# Side-chain substitutions in a minibinder against an antirepressor domain protein

The starting design was an 86-residue helical minibinder directed at an antirepressor protein C-terminal domain-containing protein from unclassified Candidatus Omnitrophota. The target sequence may represent a single domain of that protein. None of these binders was made or assayed, and all structures and effects on binding are computed predictions.

Target sequence: MSVKITFDFVNGQIVVEGAEGNLLKLAEQAKSIAPNLSEIRIITQQKQSKSEIPNSVQATDTRTVSLRDFAKSLNLNNTYERIAAIAYHAIKIQGRASFSVKEMSDWFGLCGFKKPSIMSVAFSDTKRKYGYIDSKARDQWNITTSGENIIIGLLESKK

Starting binder sequence: SLSPEEKEEDKKVMAQMEIFARQLLDFIEEFEKLGKKTPEFIFHQELAYGLLDAIDLYSEQPKVLKKNIEMIGDFIEFIRKYLESQ

Backbone model:
Amino acid sequence: MSVKITFDFVNGQIVVEGAEGNLLKLAEQAKSIAPNLSEIRIITQQKQSKSEIPNSVQATDTRTVSLRDFAKSLNLNNTYERIAAIAYHAIKIQGRASFSVKEMSDWFGLCGFKKPSIMSVAFSDTKRKYGYIDSKARDQWNITTSGENIIIGLLESKK
Amino acid sequence: SLSPEEKEEDKKVMAQMEIFARQLLDFIEEFEKLGKKTPEFIFHQELAYGLLDAIDLYSEQPKVLKKNIEMIGDFIEFIRKYLESQ
Repeated sequence: MSVKITFDFVNGQIVVEGAEGNLLKLAEQAKSIAPNLSEIRIITQQKQSKSEIPNSVQATDTRTVSLRDFAKSLNLNNTYERIAAIAYHAIKIQGRASFSVKEMSDWFGLCGFKKPSIMSVAFSDTKRKYGYIDSKARDQWNITTSGENIIIGLLESKK
Repeated sequence: SLSPEEKEEDKKVMAQMEIFARQLLDFIEEFEKLGKKTPEFIFHQELAYGLLDAIDLYSEQPKVLKKNIEMIGDFIEFIRKYLESQ
């Protein structure tokens, strides 16, 4: 079952893709919650979405380069640096195409870092305040050149 | 440059968005723990994800978030009631 829901507050729309049967009933319930939006667009599942998630390769696979050892080898003093370092490892070392908020939260736990109370806000602050990460598509975050350079500098300073 | 009143209002909106994001992250964890595959379960799970993405997408437009703050809260309660029934 593939469902995707997008909120477009600027255009006053909620887009529900993949609805059929019970999903149409659920989309109607969602419409009743949002009477202030000017339009709720429902796209039925008959329009097959072949979501080829070219997910990277399971980043996966055991953090083969030892994400924890990578993070420990750096002197990471705040949440923004920790997000950048883990993003660097995911994108540049593991070769992933992107990372999600959920993945970052899990990686903080694996590294033994205290999780920020709200990761999505931390992502936004890291992007706006430091420019270390950026997202070019929904829930597909990447490290920027600035984020790469900060982490490369930390790697060089530890030698 | 924003007036002091505008800055304080935006700060309050973003503080509320942080609260909403925490609630949505909790819901996502519960959805993952329960792990059901029914269409209804997946619909609510994707609704939570869509809200969180919207908060991030509009992080630079607090007035847009403010105009939708009650609706976001209503969807959060809708998701909460569903999860409590599980």

The binder sat mainly against the target's N-terminal region. Its second helix laid Phe43, Leu47 and Leu51 along target Ile5 and Phe7, and Tyr58 on target Phe9 and Val10. From the third helix, Ile72 also met Phe9, while Phe75 lay among target Phe7, Ile14, Ala30, Ile33 and Ala34. Elsewhere, the first helix touched target Val101 and Ile118, and binder Asp53 formed a salt bridge with target Arg138.

Each variant was built on, and compared with, the best design up to that point, called the working design.

## 1. Pro39Tyr/Asp53Gly

The Pro39Tyr/Asp53Gly variant was predicted to bind far worse than the starting design, and could not be placed reliably on the target. Binder Pro39 had rested on target Met1, and Asp53 had paired with target Arg138. Glycine removed that charge and may have loosened the second helix, although the bulky tyrosine could equally have been responsible.

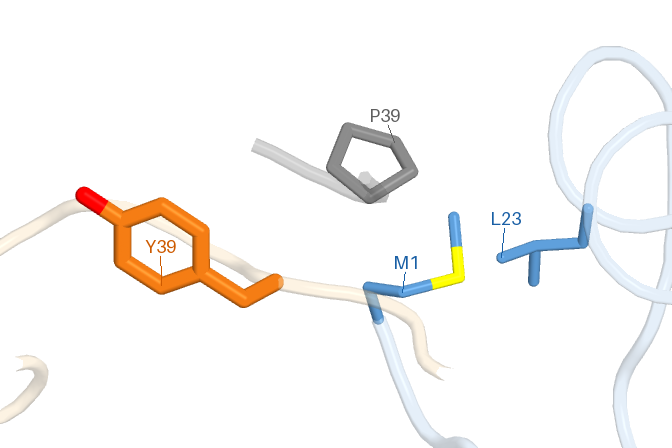
Pro39Tyr laid onto the earlier pose near target Met1 and Leu23, with the old side chain in gray, the new one in orange and target residues in blue. Here and below, any dashes link polar atoms that lie close in one sampled model; the text goes by what most predictions agree on, which may be fewer bonds.

## 2. Leu25Phe/Leu52Ala/Asp56Tyr

With Leu25Phe/Leu52Ala/Asp56Tyr, predicted affinity increased, and this variant became the working design. The binder shifted on the target. Where Asp56 had only grazed target Ser120 and Ser124, Tyr56 lay against target Leu67, His89, Gln94 and Trp107. It hydrogen-bonded to His89 and the Ala90 backbone, and through its own backbone to Gln94. A ring with a polar tip suits such a mixed site.

Binder position 25 moved from target Val101 to Asp106, and position 52 left target Ser120 to brush Leu110. Binder Arg22 and Glu29 gained salt bridges with target Asp106 and Lys115, respectively, while contacts with target Ile118 and Arg138 were lost. This variant alone could not apportion the gain.

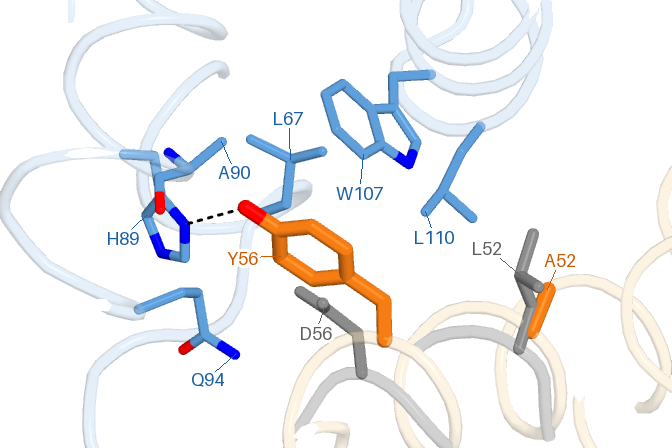
Asp56Tyr and Leu52Ala, with the old binder laid onto the new pose, beside target Leu67, His89, Ala90, Gln94, Trp107 and Leu110.

## 3. Tyr56Asp

Reverting one position with Tyr56Asp lowered predicted affinity. The aspartate lay against target Val121, away from the tyrosine's site, and the pose shifted, separating binder Arg22 and Phe25 from target Asp106. Since nothing else was substituted, Tyr56 appeared to hold the new pose in place, and it was kept.

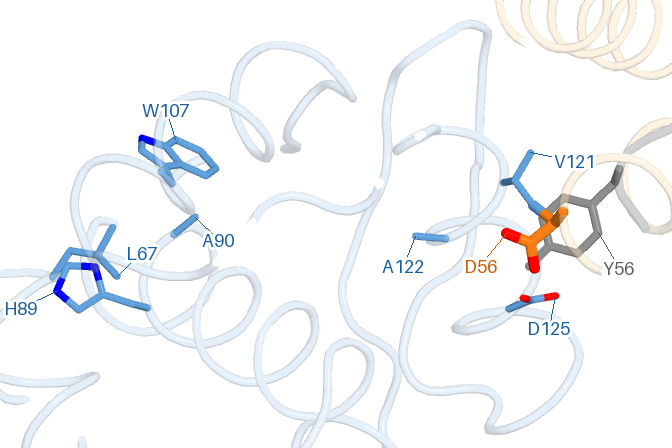
Tyr56Asp with target Leu67, His89, Ala90, Trp107 and Val121.

## 4. Ile72Glu

Ile72Glu sent computed binding sharply down and left no dependable pose. The isoleucine, in the binder's third helix, had packed against target Phe9. A carboxylate is costly to bury beside an aromatic ring, which suggested that this position needed a nonpolar side chain.

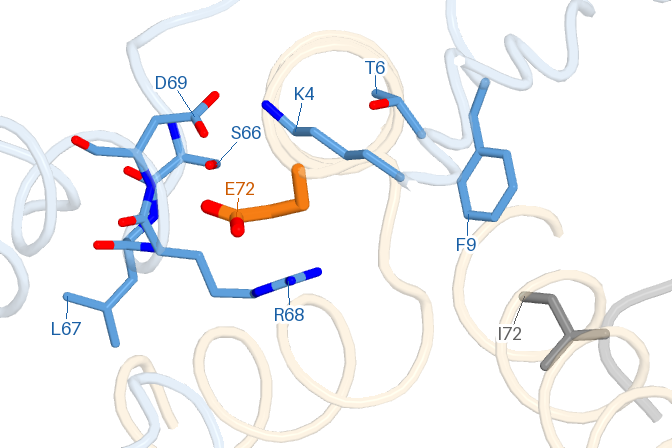
Ile72Glu laid onto the earlier pose, with target residues including Phe9, Ser66 and Arg68.

## 5. Leu47Phe/Leu51Ala

The Leu47Phe/Leu51Ala variant came out far behind in the prediction, with its position on the target uncertain. Binder Leu47 had covered target Ile5 and Phe7, and Leu51 had adjoined Phe7. Enlarging one leucine while shortening the other preserved hydrophobicity but probably spoiled the fit against this strand.

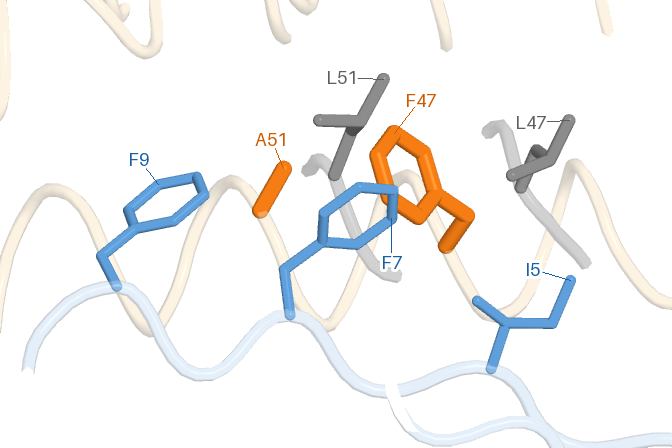
Leu47Phe and Leu51Ala laid onto the earlier pose beside target Ile5, Phe7 and Phe9.

## 6. Pro39Ser/Ile42Met/Asn68Trp

Predicted affinity was much lower for Pro39Ser/Ile42Met/Asn68Trp, and no trustworthy complex emerged. Binder Pro39 had touched target Met1 and Asn22, Ile42 had touched Met1 and Val3, and Asn68 had lain against Phe9. Tryptophan may have crowded Phe9, but the substitutions near the target's N-terminus could also have contributed.

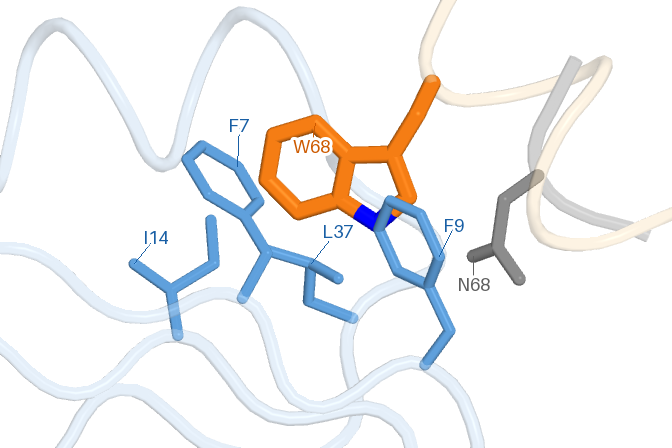
Asn68Trp laid onto the earlier pose among target Phe7, Phe9, Ile14 and Leu37.

## 7. Glu60Asp

Glu60Asp was predicted to bind better and was carried into the working design. In a binder loop, the glutamate had only skimmed target Gln94 and Arg96, and the shorter aspartate made no lasting contact. Elsewhere, binder Ile28 reached target Gly109, Val64 reached Val10, and Asn68 hydrogen-bonded to the Phe9 backbone, while Met71 left target Ala34. Any benefit therefore seemed indirect, perhaps arising from the conformation of the loop.

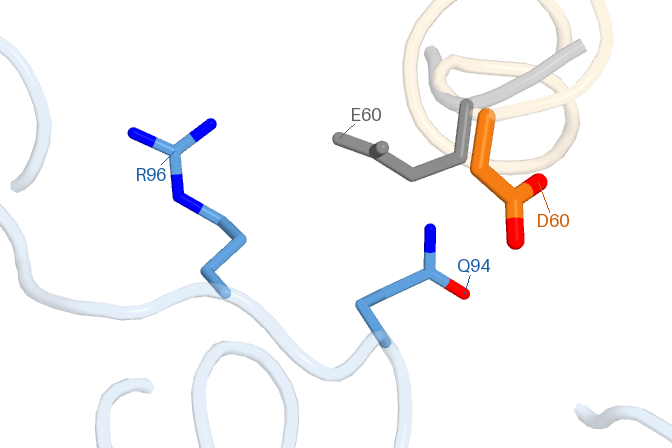
Glu60Asp near target Gln94 and Arg96.

## 8. Ile19Lys

Ile19Lys left predicted affinity essentially unchanged and was not adopted. Neither side chain at this first-helix position engaged the target consistently, which probably explains why a charge was tolerated. Binder Ile28 lost its contact with target Gly109 at no evident cost.

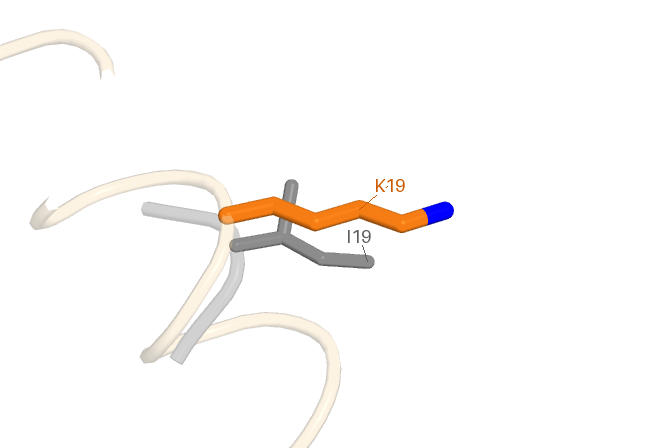
Ile19Lys, with no target residue close enough to be drawn.

## 9. Leu51Tyr/Asp53Glu

For Leu51Tyr/Asp53Glu, computed binding went down. Binder Tyr51 touched target Phe7 and Phe9, as the leucine had. Asp53, in the shifted pose, had hydrogen-bonded to target Ser66 and the backbone of Leu67 and Arg68. Glutamate kept the backbone bonds and added a salt bridge with Arg68, but lost the Ser66 hydrogen bond, and binder Ile42 parted from target Met1. The contacts did not clearly explain the decline, although both larger side chains may have fitted less comfortably.

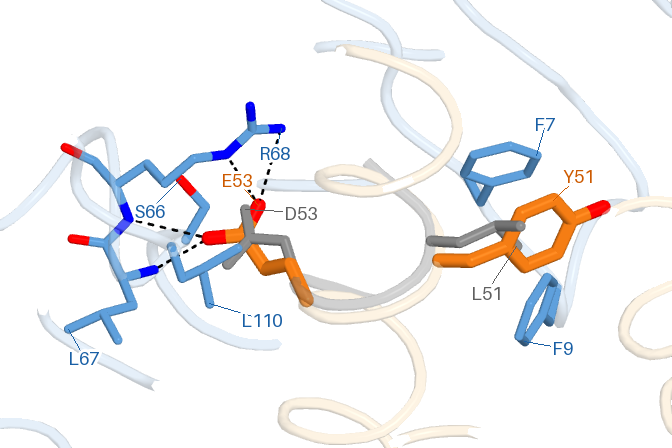
Asp53Glu and Leu51Tyr with target Phe7, Phe9, Ser66, Leu67, Arg68 and Leu110.

## 10. Ala52Val/Ala54Val

Predicted affinity decreased steeply with Ala52Val/Ala54Val. Each valine gained contact: binder position 52 now pressed on target Leu110, and position 54 reached target Phe7 as well as Phe9. However, binder Leu51 lost target Phe9, and Asp53 lost its hydrogen bond to the target Leu67 backbone. The branched side chains, which also suit helices less well than alanine, may have wedged their neighbors away.

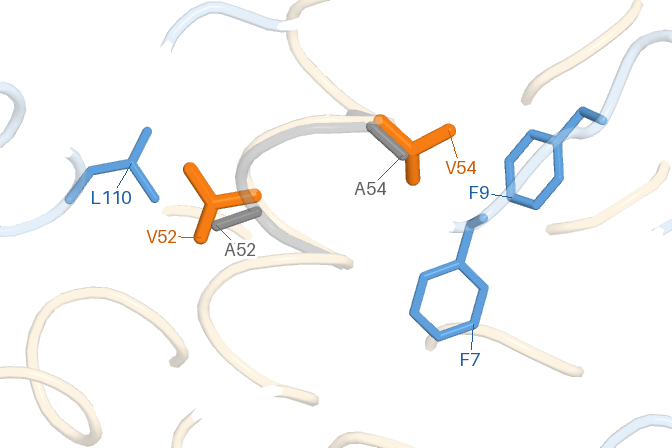
Ala54Val and Ala52Val beside target Phe7, Phe9 and Leu110.

## 11. Glu40Thr/Ile55Val/Phe75Tyr

The combination Glu40Thr/Ile55Val/Phe75Tyr was predicted to bind much worse. Binder Thr40 gave up the contact with target Leu26, and Val55 scarcely reached target Phe9, against which the isoleucine had packed. Tyr75 retained target Phe7 and Ile14 but lost Ala30, Ile33 and Ala34. Its hydroxyl may have been unwelcome in that nonpolar site, though all three positions lost packing.

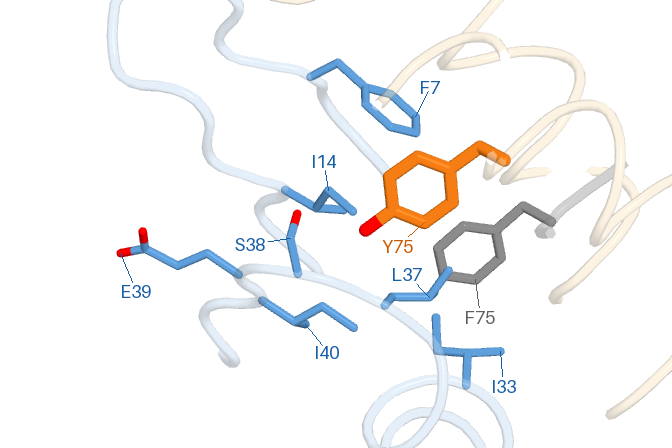
Phe75Tyr with target residues including Phe7, Ile14, Ile33 and Leu37.

## 12. Asp74Trp/Phe75Ala

Asp74Trp/Phe75Ala came out ahead in the prediction and became the working design. Binder Asp74 had hardly reached target Ile33, whereas the tryptophan lay on both Ile33 and Pro35. Ala75 kept only target Phe7 from the phenylalanine's broad set of partners, and binder Val64 left target Val10. A large ring at position 75 was thus dispensable here, plausibly because Trp74 supplied hydrophobic surface next door, but neither substitution was examined alone.

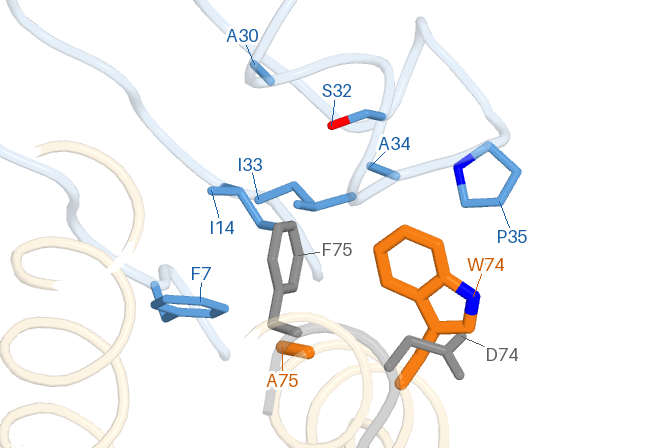
Phe75Ala and Asp74Trp with target Phe7, Ile14, Ala30, Ile33, Ala34 and Pro35.

## 13. Tyr56Asp

In this newer background, Tyr56Asp gave a far lower predicted affinity. The aspartate again lay by target Val121, without the tyrosine's packing or hydrogen bonds around target His89 and Trp107. The pose shifted, binder Arg22 and Phe25 left target Asp106, and binder Tyr49 returned to target Arg138. The substitutions adopted in the meantime evidently could not compensate for the missing tyrosine.

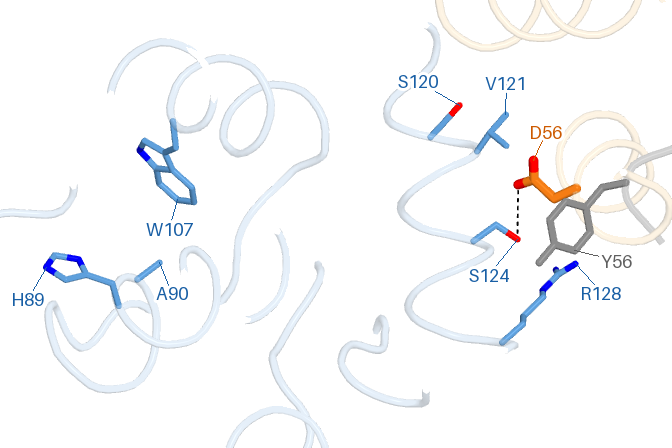
Tyr56Asp with target His89, Ala90, Trp107, Ser120 and Val121.

## 14. Tyr58Asn/Met71Arg

The Tyr58Asn/Met71Arg variant was predicted to bind worse. Binder Tyr58 had covered target Phe9 and Val10, but asparagine made only a glancing contact with Phe9. Position 71 moved from target Phe9 to Leu37, and binder Ile55 also lost Phe9. The likely cost was thinner nonpolar cover around that ring, to which both polar replacements could have contributed.

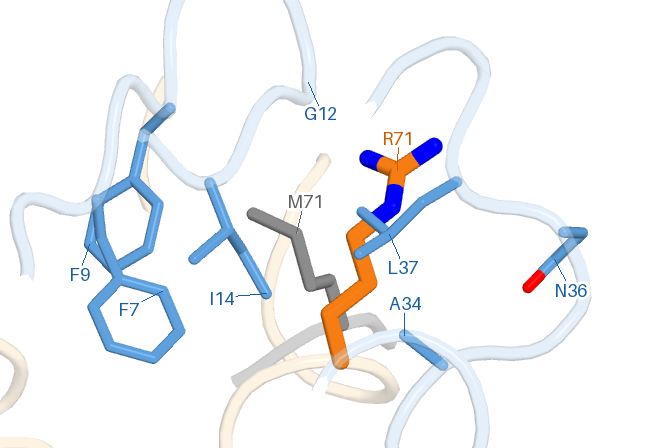
Met71Arg with target residues including Phe7, Phe9, Ala34 and Leu37.

## 15. Phe25Leu/Tyr56Asp/Trp74Gly

Computed binding went down heavily when Phe25Leu/Tyr56Asp/Trp74Gly removed three aromatic side chains. Binder Leu25 and Gly74 held no persistent contacts, giving up target Asp106 and the Ile33 and Pro35 patch, respectively. Asp56 lay against target Ser120 in a shifted pose. Because Tyr56Asp alone had already caused a large predicted loss, this variant said little about the other two positions.

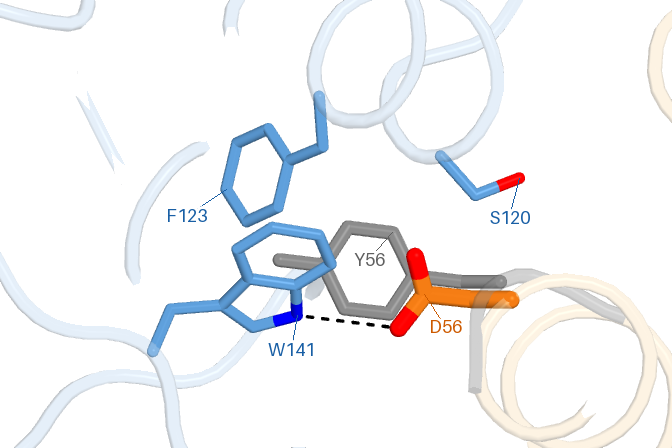
Tyr56Asp, with the old binder laid onto the new pose, near target Ser120, Phe123 and Trp141.

## 16. Ile55Lys/Tyr58Ala/Phe78Trp

Ile55Lys/Tyr58Ala/Phe78Trp fell far behind in the prediction and yielded no reliable binding geometry. Binder Ile55 and Tyr58 had both packed against target Phe9, and Phe78 against target Ile33. Introducing a charge and removing a ring beside Phe9 offered a plausible explanation, though the larger tryptophan could not be ruled out.

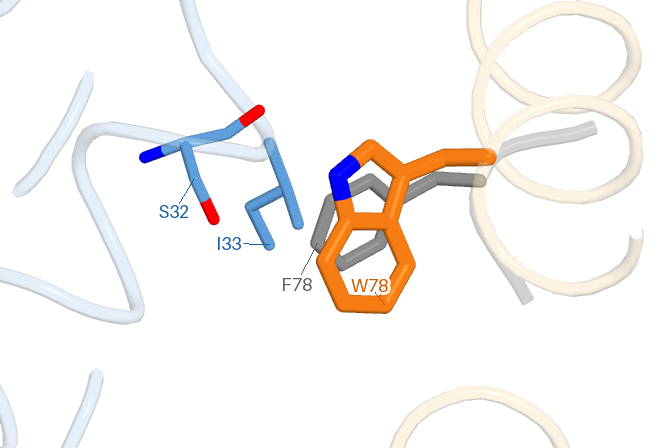
Phe78Trp laid onto the earlier pose beside target Ser32 and Ile33.

## 17. Arg22Asp/Ala52Leu/Ala54Asn

With Arg22Asp/Ala52Leu/Ala54Asn, predicted affinity was far lower and the pose was left in doubt. Binder Arg22 had formed a salt bridge with target Asp106, despite lying near the like-charged Lys102, and aspartate would be expected to repel Asp106. The other substitutions enlarged the alanines facing target Leu110 and Phe9, so crowding may again have played a part.

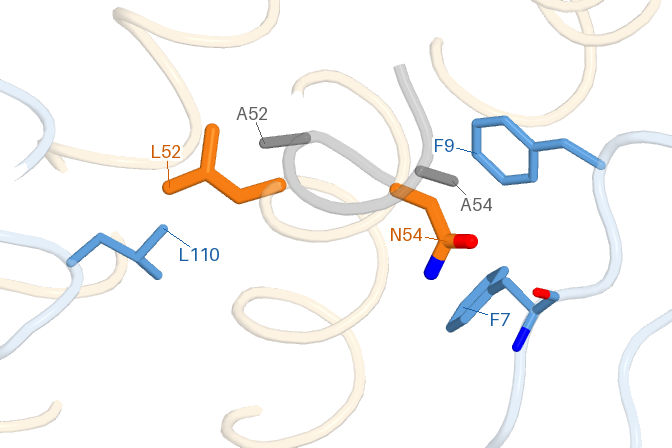
Ala54Asn and Ala52Leu with target Phe7, Phe9 and Leu110.

## 18. Arg22Lys/Phe78Tyr

Arg22Lys/Phe78Tyr decreased predicted affinity greatly. Binder Lys22 kept the positive charge but not the salt bridge with target Asp106, while Tyr78 still lay on target Ile33. Binder Ile28 also lost target Leu110, and Tyr56 lost its hydrogen bond to the target Ala90 backbone. Arginine's reach and broad guanidinium group may have mattered, although the added hydroxyl at position 78 was not assessed separately.

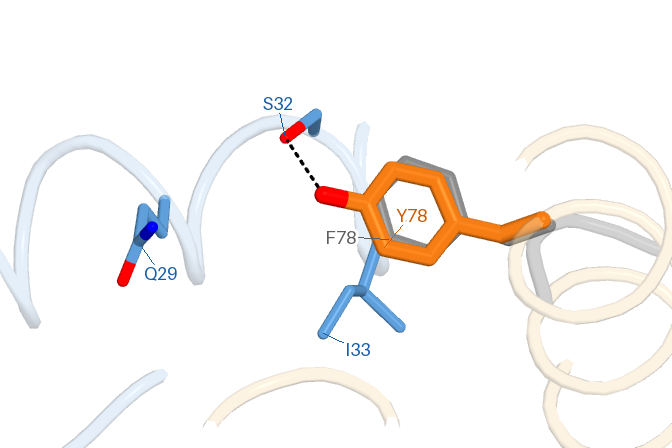
Phe78Tyr beside target Gln29, Ser32 and Ile33.

## The final design and what the target wants

The best design overall was variant 12, which carried Leu25Phe/Leu52Ala/Asp56Tyr/Glu60Asp/Asp74Trp/Phe75Ala. It was predicted to bind far better than the starting design, and its interface was modelled with confidence.

Final binder sequence: SLSPEEKEEDKKVMAQMEIFARQLFDFIEEFEKLGKKTPEFIFHQELAYGLADAIYLYSDQPKVLKKNIEMIGWAIEFIRKYLESQ

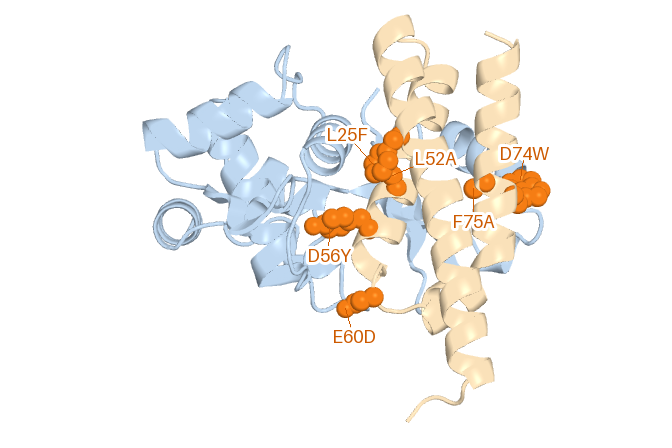
The final complex, with the target in pale blue, the binder in pale orange and the side chains that differ from the start as orange spheres.

The predictions favored a binder that engaged two regions of the target. In the N-terminal region, they favored well-fitting hydrophobic side chains: binder Phe43, Leu47 and Leu51 along target Ile5 and Phe7, and Ile55, Tyr58, Met71 and Ile72 around target Phe9. Binder Trp74 and Phe78 covered target Ile33, with Trp74 favored in combination with a small Ala75.

In the second region, the clearest preference was for tyrosine over aspartate at binder position 56, packing and hydrogen-bonding among target Leu67, His89, Ala90, Gln94 and Trp107. Binder Asp53 against target Ser66 to Arg68, and Arg22 against target Asp106, appeared to support it, though they were only substituted alongside other residues. Aspartate was also preferred to glutamate at binder loop position 60, without direct contact.

The predictions disfavored a charge beside target Phe9, most clearly at binder position 72, and the loss of Tyr56. Less certainly, they argued against enlarging binder Ala52 and Ala54 or replacing Phe75 or Phe78 with tyrosine. Added contact was not sufficient in itself, since larger side chains that touched more of the target could accompany a lower predicted affinity.